Mutating an antibody Fv against a halobacterial acyl dehydratase

The starting design is an antibody Fv that lies across several strands and neighbouring loops of an acyl dehydratase from Halobacteria. Every structure and binding effect described here is computed, not measured.

Target sequence: MNDIDSVSVGDRLTLEKEPSRPQLFRFSAMAWNPHRIHYDPEYAKDVEGHPDVLVQAHFHGASIQQLLLNWLPADGRLAELEWSNVGRAVPDEKLTANAEITAIDEEHGRIEFEVWTESDEGRCADGTAVVVPHE

Starting Fv: VH: EVQLVQSGAEVKKPGASVKVSCKASGYTYTFGFFHWVRQAPGQGLEWIGGISSLSGITVYRRKFQGRVTMTADTSTSTVYMELSSLRSEDTAVYYCARYDPRLGRFVWGQGTLVTVSS VL: DVQVTQSPSSLSASVGDRVTITCRSSQSVQYSNGNNYLSWYLHKPGKAPQLLIYEASKRASGVPDRFSGSGSGTDFTLTISSLQPEDFATYYCMQRYRNELTFGQGTKVEIK

Predicted complex (target, then binder):
Amino acid sequence: MNDIDSVSVGDRLTLEKEPSRPQLFRFSAMAWNPHRIHYDPEYAKDVEGHPDVLVQAHFHGASIQQLLLNWLPADGRLAELEWSNVGRAVPDEKLTANAEITAIDEEHGRIEFEVWTESDEGRCADGTAVVVPHE
Amino acid sequence: EVQLVQSGAEVKKPGASVKVSCKASGYTYTFGFFHWVRQAPGQGLEWIGGISSLSGITVYRRKFQGRVTMTADTSTSTVYMELSSLRSEDTAVYYCARYDPRLGRFVWGQGTLVTVSS
Amino acid sequence: DVQVTQSPSSLSASVGDRVTITCRSSQSVQYSNGNNYLSWYLHKPGKAPQLLIYEASKRASGVPDRFSGSGSGTDFTLTISSLQPEDFATYYCMQRYRNELTFGQGTKVEIK
């Protein structure tokens, strides 16, 4: 059987992350997003009222991207990815990236996903993705 | 949580067409695969086809190919099923259903009765 | 197209009876990802189908212990260990394969 016969609508992929403060600091620097709530826990708590520094929106997208690229064969590609934040996450808590197949375009060799990240406190980011598993 | 609300009951004559709507509401809805299923009186559940609201890809059961058209309007979060050349055998309750990957199950509309009579 | 054959088409039973319903698919389970989406539904007139079992053997939330599913490959079974008055309904198996749903013909369970 080929790979297209082995997937179905409803198949689910997961990737667990536990972002640390040093990882988030390095990520903020690389993404050119130096907002203080992402690297200063006292500012996040005392000024903005968050329980700790916030995991950036870009980290959620990167986690979903990593999940999908890990699953794809070497000649596959991520064609589309959109997401938006719907909740917050903080460092040193488990964060799970999820992708679930919502449609298979057999004619064009594309697979459509609903994607999200979640923590123990609930949903953090929601979105959609389209991949091309074989060029 | 997503809810699916369908258009109201319809009475049609043989040879006419019917277009049933299914509006998704609740949590932000942008994309998904919507199925249409019907049940005629005294019969089992019968899958008609489905449509991706992301790409517009449709899949129709062979029995209905040529008579069914499904469309999606993302601006109103609504999908449609149009069945043409109606016969008395098409009298049924028509359901839309959407798979929710986070819940691992389908969310169903309330059903739309379509009656085909002379 | 995938074909799903359900048996029996109807049965009569008394409260407390053990009921077994079978479902056979024309297409084998997808073993490479460990996944075959075969579900069992309860359906009563005027209501949407109610999920009982998903992924062949997993009980849906809120479904009583008396409902269980088993099987692999092409052959699947729903068992009701002790039939209750509220279990009078029509039962369907449903297979998801790619973009398609396929229902069995249904099994009407009638109380004697």
């Amino acid at each position: 059987m080929n790979d297209i016969d082995s997937v179905s609508v409803g198949d689910r992929l997961t990737l667990e992350k536990e972002p640390s403060r040093p990882q988030l600091f390095r990520f903020s620097a690389m993404a050119w997003n130096p907002h203080r709530i992402h690297y200063d826990p006292e500012y996040a708590k005392d000024v903005e009222g968050h329980p700790d520094v916030l995991v950036q929106a870009h980290f959620h997208g990167a986690s979903i991207q990593q999940l999908l690229l890990n699953w794809l064969p070497a000649d596959g590609r991520l064609a589309e990815l959109e997401w938006s934040n719907v909740g917050r996450a903080v460092p040193d808590e488990k964060l799970t990236a999820n992708a679930e197949i919502t449609a298979i375009d057999e004619e064009h060799g594309r697979i459509e996903f609903e994607v999200w990240t979640e923590s123990d406190e609930g949903r953090c980011a929601d979105g959609t993705a389209v991949v091309v598993p074989h060029e | 949580e997503v809810q699916l609300v369908q258009s109201g009951a319809e009475v049609k004559k043989p040879g006419a067409s019917v277009k049933v709507s299914c509006k998704a509401s609740g949590y932000t809805y942008t994309f998904g695969f919507f199925h249409w299923v019907r049940q005629a009186p005294g019969q089992g559940l019968e899958w008609i086809g489905g449509i991706s609201s992301l790409s517009g890809i449709t899949v129709y059961r062979r029995k209905f190919q040529g008579r069914v058209t499904m469309t999606a309007d993302t601006s109103t979060s609504t999908v449609y099923m149009e069945l043409s050349s109606l016969r008395s055998e098409d009298t049924a309750v028509y359901y839309c259903a959407r798979y929710d990957p986070r819940l691992g199950r389908f969310v169903w509309g309330q059903g739309t009765l379509v009656t085909v009579s002379s | 197209d995938v074909q799903v054959t359900q048996s029996p088409s109807s049965l009569s039973a008394s409260v407390g009876d053990r009921v077994t319903i079978t479902c056979r698919s024309s297409q084998s389970v997808q073993y490479s990802n460990g996944n075959n989406y075969l579900s069992w539904y309860l359906h009563k007139p005027g209501k949407a189908p109610q999920l009982l079992i998903y992924e062949a053997s997993k009980r849906a939330s809120g479904v009583p212990d008396r409902f269980s599913g088993s099987g692999s490959g092409t052959d699947f079974t729903l068992t009701i260990s002790s039939l209750q008055p509220e279990d009078f309904a029509t039962y369907y198996c449903m297979q998801r394969y790619r973009n398609e749903l396929t229902f069995g013909q249904g099994t009407k369970v009638e109380i004697k």

Antibody residues carry H: (heavy) or L: (light), and target residues have no prefix. Numbering is sequential along each chain and follows no antibody scheme.

The heavy chain covers the strands, where H:Phe33 rests on Ala103, H:Ser55 hydrogen-bonds to Glu112 and H:Arg98 pairs with Glu114. The light chain holds the stretch from Val7 to Asp11 and reaches Ile104 and Glu106. Each mutant is made from, and compared with, the best design so far, called the incumbent.

The first mutant combines H:I57L, H:R102Y, L:Y31L and L:S32I. H:Ile57 lies against Asp105, while H:Arg102 forms salt bridges with Glu114 and Asp126 and leans on Trp116 and Arg123. L:Tyr31 has no stable contact, and L:Ser32 grazes Ser6. The set is predicted to be advantageous, and the mutant becomes the incumbent. H:Leu57 stays on Asp105, H:Tyr102 rests on Trp116, L:Leu31 brushes Asp11, and L:Ile32 meets Val7 and Asp11. Relieving repulsion with Arg123 and adding packing may outweigh the lost salt bridges, but no mutation can be credited alone.

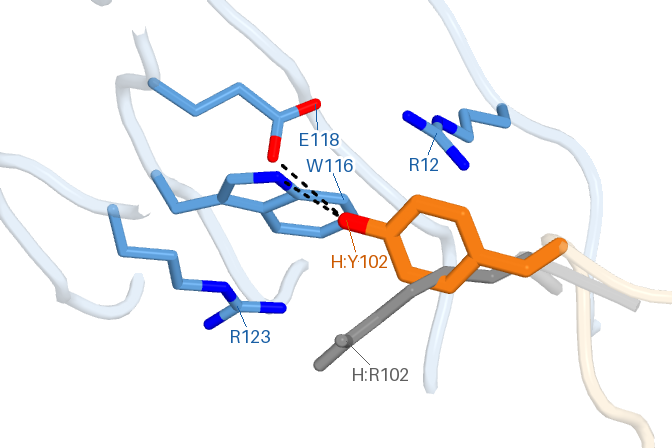
H:R102Y near Arg12, Trp116, Glu118 and Arg123, with the old binder laid onto the new pose (old side chain gray, new orange, target blue). The close-ups each come from a single predicted structure, whose polar contacts are dashed; the discussion ignores those that don't recur across predictions.

H:S55Y replaces the CDR-H2 serine that hydrogen-bonds to Glu112. It is predicted to be severely damaging. The mutant cannot be placed reliably on the target. Tyrosine keeps a hydroxyl, but its ring probably carries that group too far out and crowds the strands.

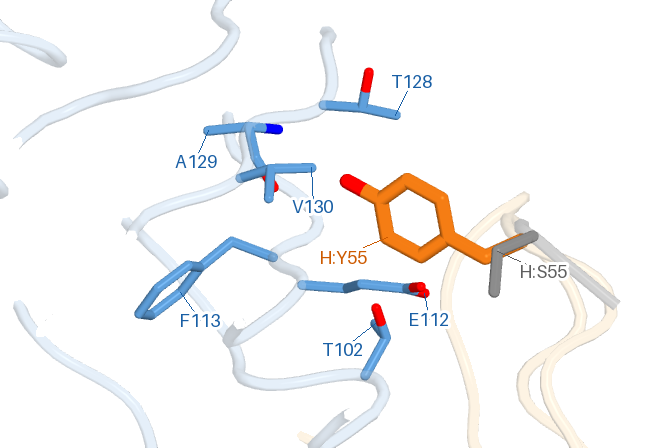
H:S55Y laid onto the incumbent's pose, near Thr102, Glu112 and Thr128.

H:T28E alters a CDR-H1 threonine that just reaches Asp126. By the model, this mutant is far less likely to bind. No dependable pose emerges, and repulsion between the new carboxylate and Asp126 is one plausible cause.

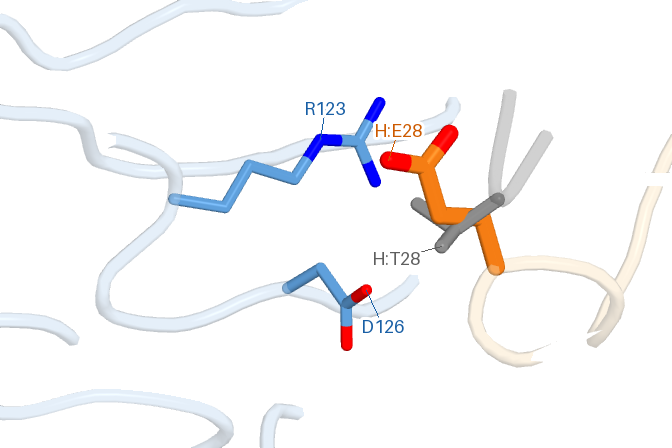
H:T28E beside Arg123 and Asp126.

L:Y37K replaces a CDR-L1 tyrosine that hydrogen-bonds to Asp11. The mutation is predicted to be advantageous and is carried forward. L:Lys37 forms a salt bridge with Asp11, lies against Ser8, and hydrogen-bonds to Ser8 and the Ser6 backbone. Nearby, L:Arg96 gains its own salt bridge with Asp11, and L:Arg98 now bonds to the Val7 backbone through its main chain. A flexible cation seems well suited to this cluster of carboxylate, hydroxyl and carbonyl oxygens.

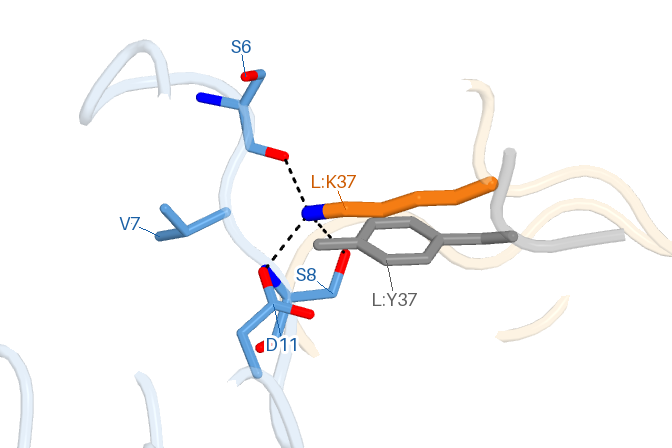
L:Y37K with Ser6, Val7, Ser8 and Asp11.

H:F31N, H:L57V, L:L31H and L:N33L come together. H:Phe31 bonds to Glu114 through its backbone, H:Leu57 contacts Asp105, L:Leu31 now has no steady partner, and L:Asn33 skims Asn2. The combination is predicted to be strongly damaging. It yields no trustworthy structure. Lost hydrophobic bulk in the heavy chain may contribute, although the individual effects cannot be separated.

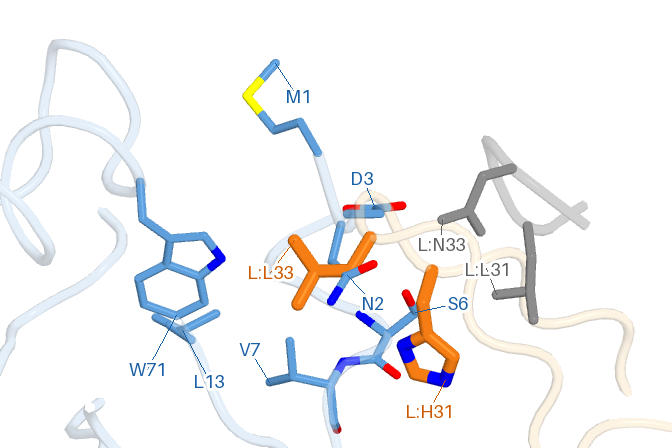
L:L31H and L:N33L laid onto the incumbent's pose, near Asn2, Ser6, Val7 and Trp71.

H:F31A, made alone, removes the ring from the residue whose backbone bonds to Glu114. The mutant is less likely to bind, by the model. H:Ala31 only grazes Glu114 and Thr128, and the Fv shifts. H:Tyr29 gains contact with Gly127 and Thr128, and H:Leu54 with Val130, but H:Phe33 leaves Val9, H:Tyr99 leaves Gly10, and H:Arg98 loses a salt bridge with Glu100. Alanine has the same backbone groups, so the ring probably helps hold the loop in position.

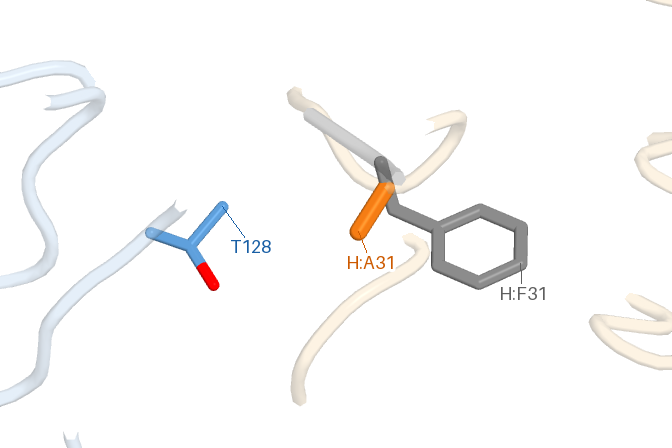
H:F31A beside Thr128, with the old binder laid onto the new pose.

L:R96N changes a CDR-L3 arginine that pairs with Asp11, bonds to the Val9 backbone, and meets Ser8 through both packing and a main-chain hydrogen bond. It is predicted to be highly damaging. The complex has no reliable pose. Asparagine is neutral and presumably too short to span the same partners.

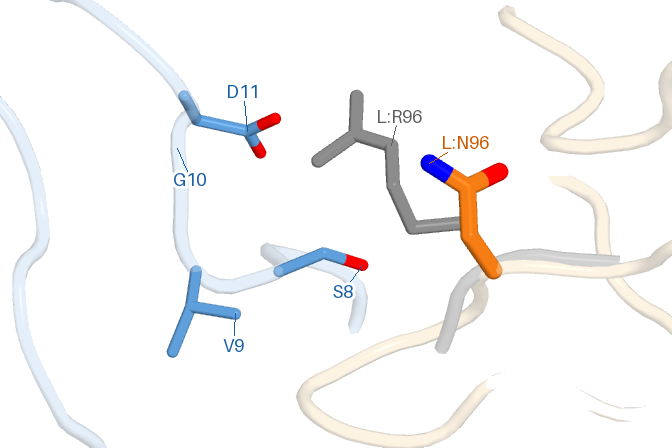
L:R96N laid onto the incumbent's pose, alongside Ser8 to Asp11.

Another mutant carries H:Y99S, H:Y102W, L:K37L and L:R96D. H:Tyr99 covers Gly10, while H:Tyr102 now rests on Arg12 and Trp116 and hydrogen-bonds to Trp116 and Glu118. L:Lys37 and L:Arg96 both pair with Asp11. By the model, binding becomes much less likely. New contacts cannot be assigned. Removing both cations from Asp11 and adding an acid nearby is a likely cause, consistent with L:R96N, though the heavy-chain mutations may also matter.

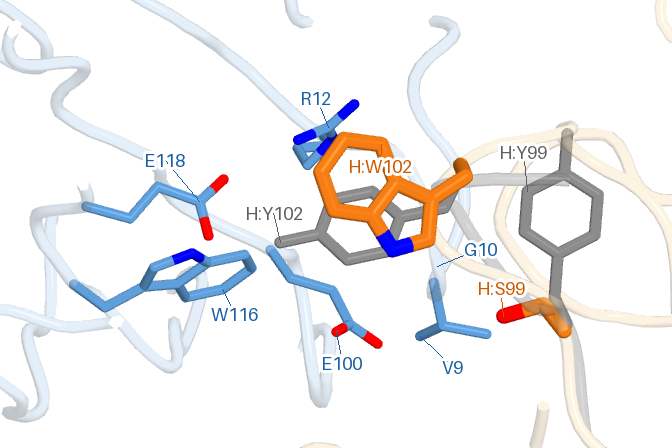
H:Y102W and H:Y99S laid onto the incumbent's pose, near Gly10, Arg12, Trp116 and Glu118.

H:Y29D, H:L54P, H:L57E and L:R98K are tested as a set. The old heavy-chain residues lie against Arg123, Thr128 and Asp105, respectively. L:Arg98 pairs with Glu106, rests on Ile104 and bonds to the Ile4 backbone, while its main chain bonds along Val7 to Ser8 and Val9. The set is predicted to be severely damaging. No clear arrangement is found. Glutamate may repel Asp105, proline may distort CDR-H2, and lysine may not reproduce arginine's hydrogen bonds, but none of these effects is isolated.

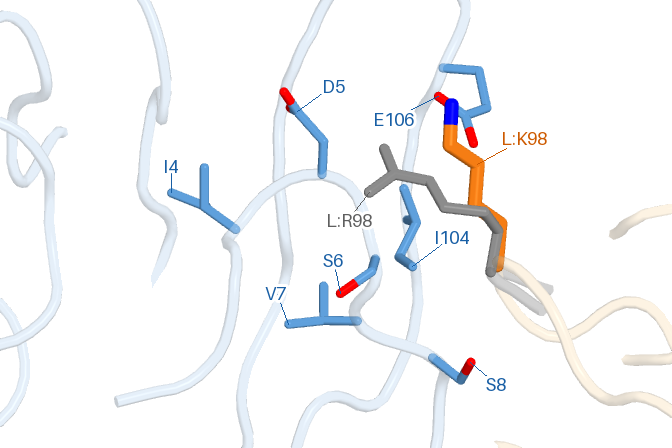
L:R98K laid onto the incumbent's pose, near Ile4, Val7, Ile104 and Glu106.

H:Y29E, H:L54T and L:R98Y revisit the contacts with Arg123, Thr128 and Glu106, joined by L:N99I at an asparagine that touches Ile104 and bonds to its backbone. This mutant is far less likely to bind, by the model. Its placement is uncertain. Tyrosine cannot form the salt bridge, nor isoleucine a side-chain hydrogen bond, so disruption of CDR-L3 may be part of the explanation.

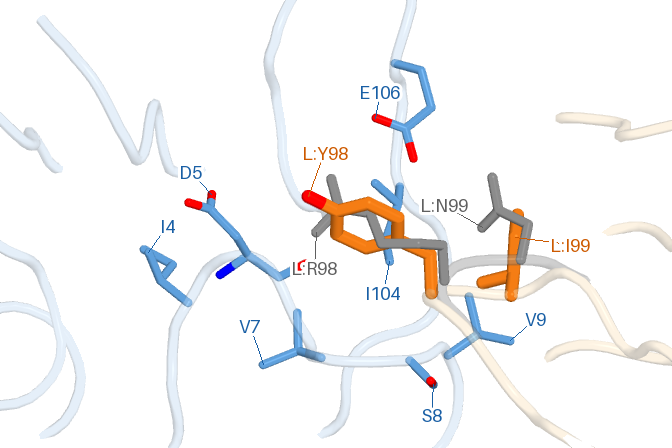
L:R98Y and L:N99I laid onto the incumbent's pose, near Val7, Val9, Ile104 and Glu106.

L:I32N, L:K37T, L:Y97H and L:N99K all fall in the light chain. L:Ile32 now brushes Asn2, and L:Tyr97 skims Asp5, Ser6 and Ser8. L:Lys37 engages Ser6, Ser8 and Asp11, and L:Asn99 holds Ile104. Together the mutations are predicted to be very damaging. They leave no credible pose. A short, neutral threonine presumably forfeits the lysine's salt bridge, although the other mutations may share the blame.

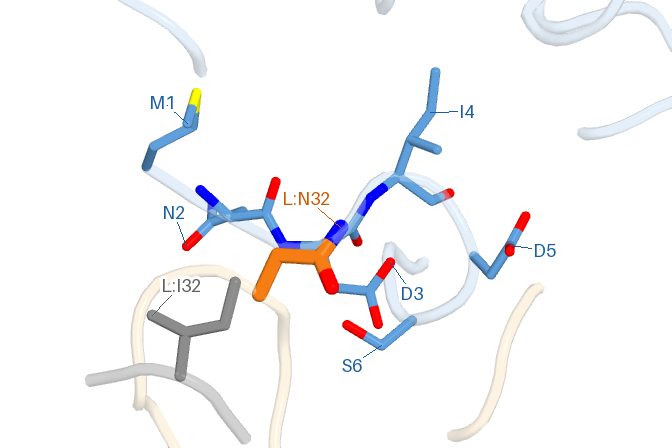
L:I32N laid onto the incumbent's pose, beside Met1 to Ser6.

H:L57R replaces the leucine lying against Asp105. By the model, the mutant is much less likely to bind. There is no reliable pose, and the earlier contacts do not explain the result, since arginine might have paired with the aspartate. A nearby opposite charge is evidently no guarantee of benefit.

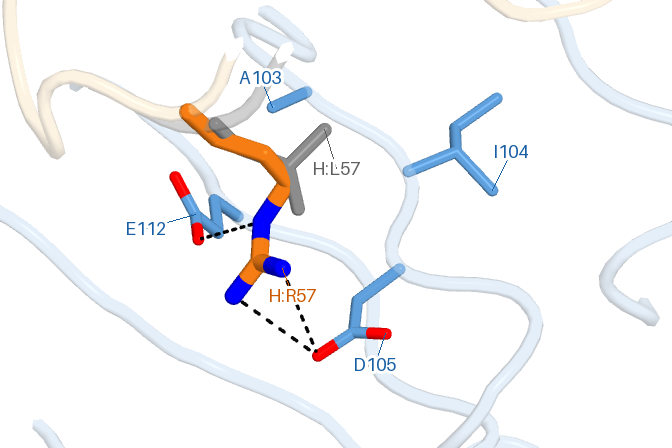
H:L57R with Ala103, Ile104, Asp105 and Glu112.

L:N99W changes only the asparagine that touches Ile104 and bonds to its backbone. It is predicted to be strongly damaging. The Fv finds no well-defined position. The indole is probably too large and poorly shaped to preserve that bond, which agrees with the poor showing of the mutants containing isoleucine or lysine here.

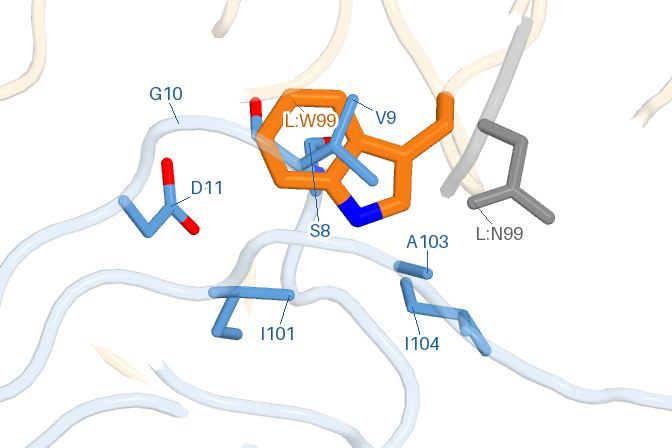
L:N99W laid onto the incumbent's pose, near Val9, Ala103 and Ile104.

H:Y29R replaces the CDR-H1 tyrosine resting on Arg123. The mutation is predicted to be damaging. H:Arg29 makes only glancing contact with Ser84, Asp126 and Gly127, and the pose moves. H:Arg98 loses Glu100, H:Tyr99 loses Gly10, and L:Arg98 trades its main-chain bond to Val7 for another bond to the same backbone. Arg123 probably accepts an aromatic neighbour more readily than another cation.

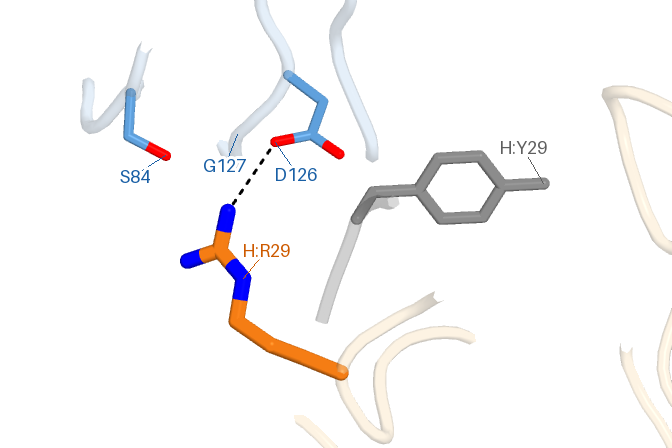
H:Y29R near Ser84, Asp126 and Gly127, with the old binder laid onto the new pose.

The best design carries H:I57L, H:R102Y, L:Y31L, L:S32I and L:Y37K. By the model, it is far more likely to bind than the starting Fv, although confidence in its interface is only moderate.

Final Fv: VH: EVQLVQSGAEVKKPGASVKVSCKASGYTYTFGFFHWVRQAPGQGLEWIGGISSLSGLTVYRRKFQGRVTMTADTSTSTVYMELSSLRSEDTAVYYCARYDPYLGRFVWGQGTLVTVSS VL: DVQVTQSPSSLSASVGDRVTITCRSSQSVQLINGNNKLSWYLHKPGKAPQLLIYEASKRASGVPDRFSGSGSGTDFTLTISSLQPEDFATYYCMQRYRNELTFGQGTKVEIK

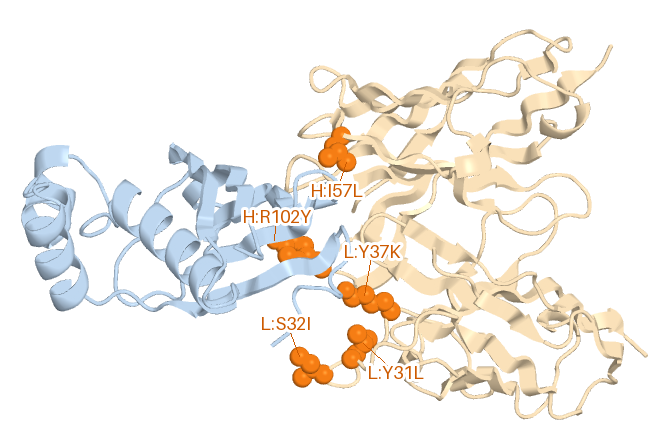
The final complex, with the target pale blue, the Fv pale orange and the mutated side chains as orange spheres.

Against this target, the predictions favor long, cationic hydrogen-bond donors along the N-terminal segment: L:Lys37 and L:Arg96 around Ser8 and Asp11, and probably L:Arg98 toward Glu106. They also favor compact polar residues at close contacts, namely L:Asn99 at the Ile104 backbone and H:Ser55 at Glu112. Elsewhere they prefer aromatic H:Tyr29 and H:Phe31, and aliphatic H:Leu57 over arginine. H:Tyr102 appears to suit Trp116, though it was never tested alone. The predictions argue against enlarging the compact polar residues, stripping the CDR-H1 rings, removing positive charge near Asp11, or placing like charges beside Asp126 and Arg123.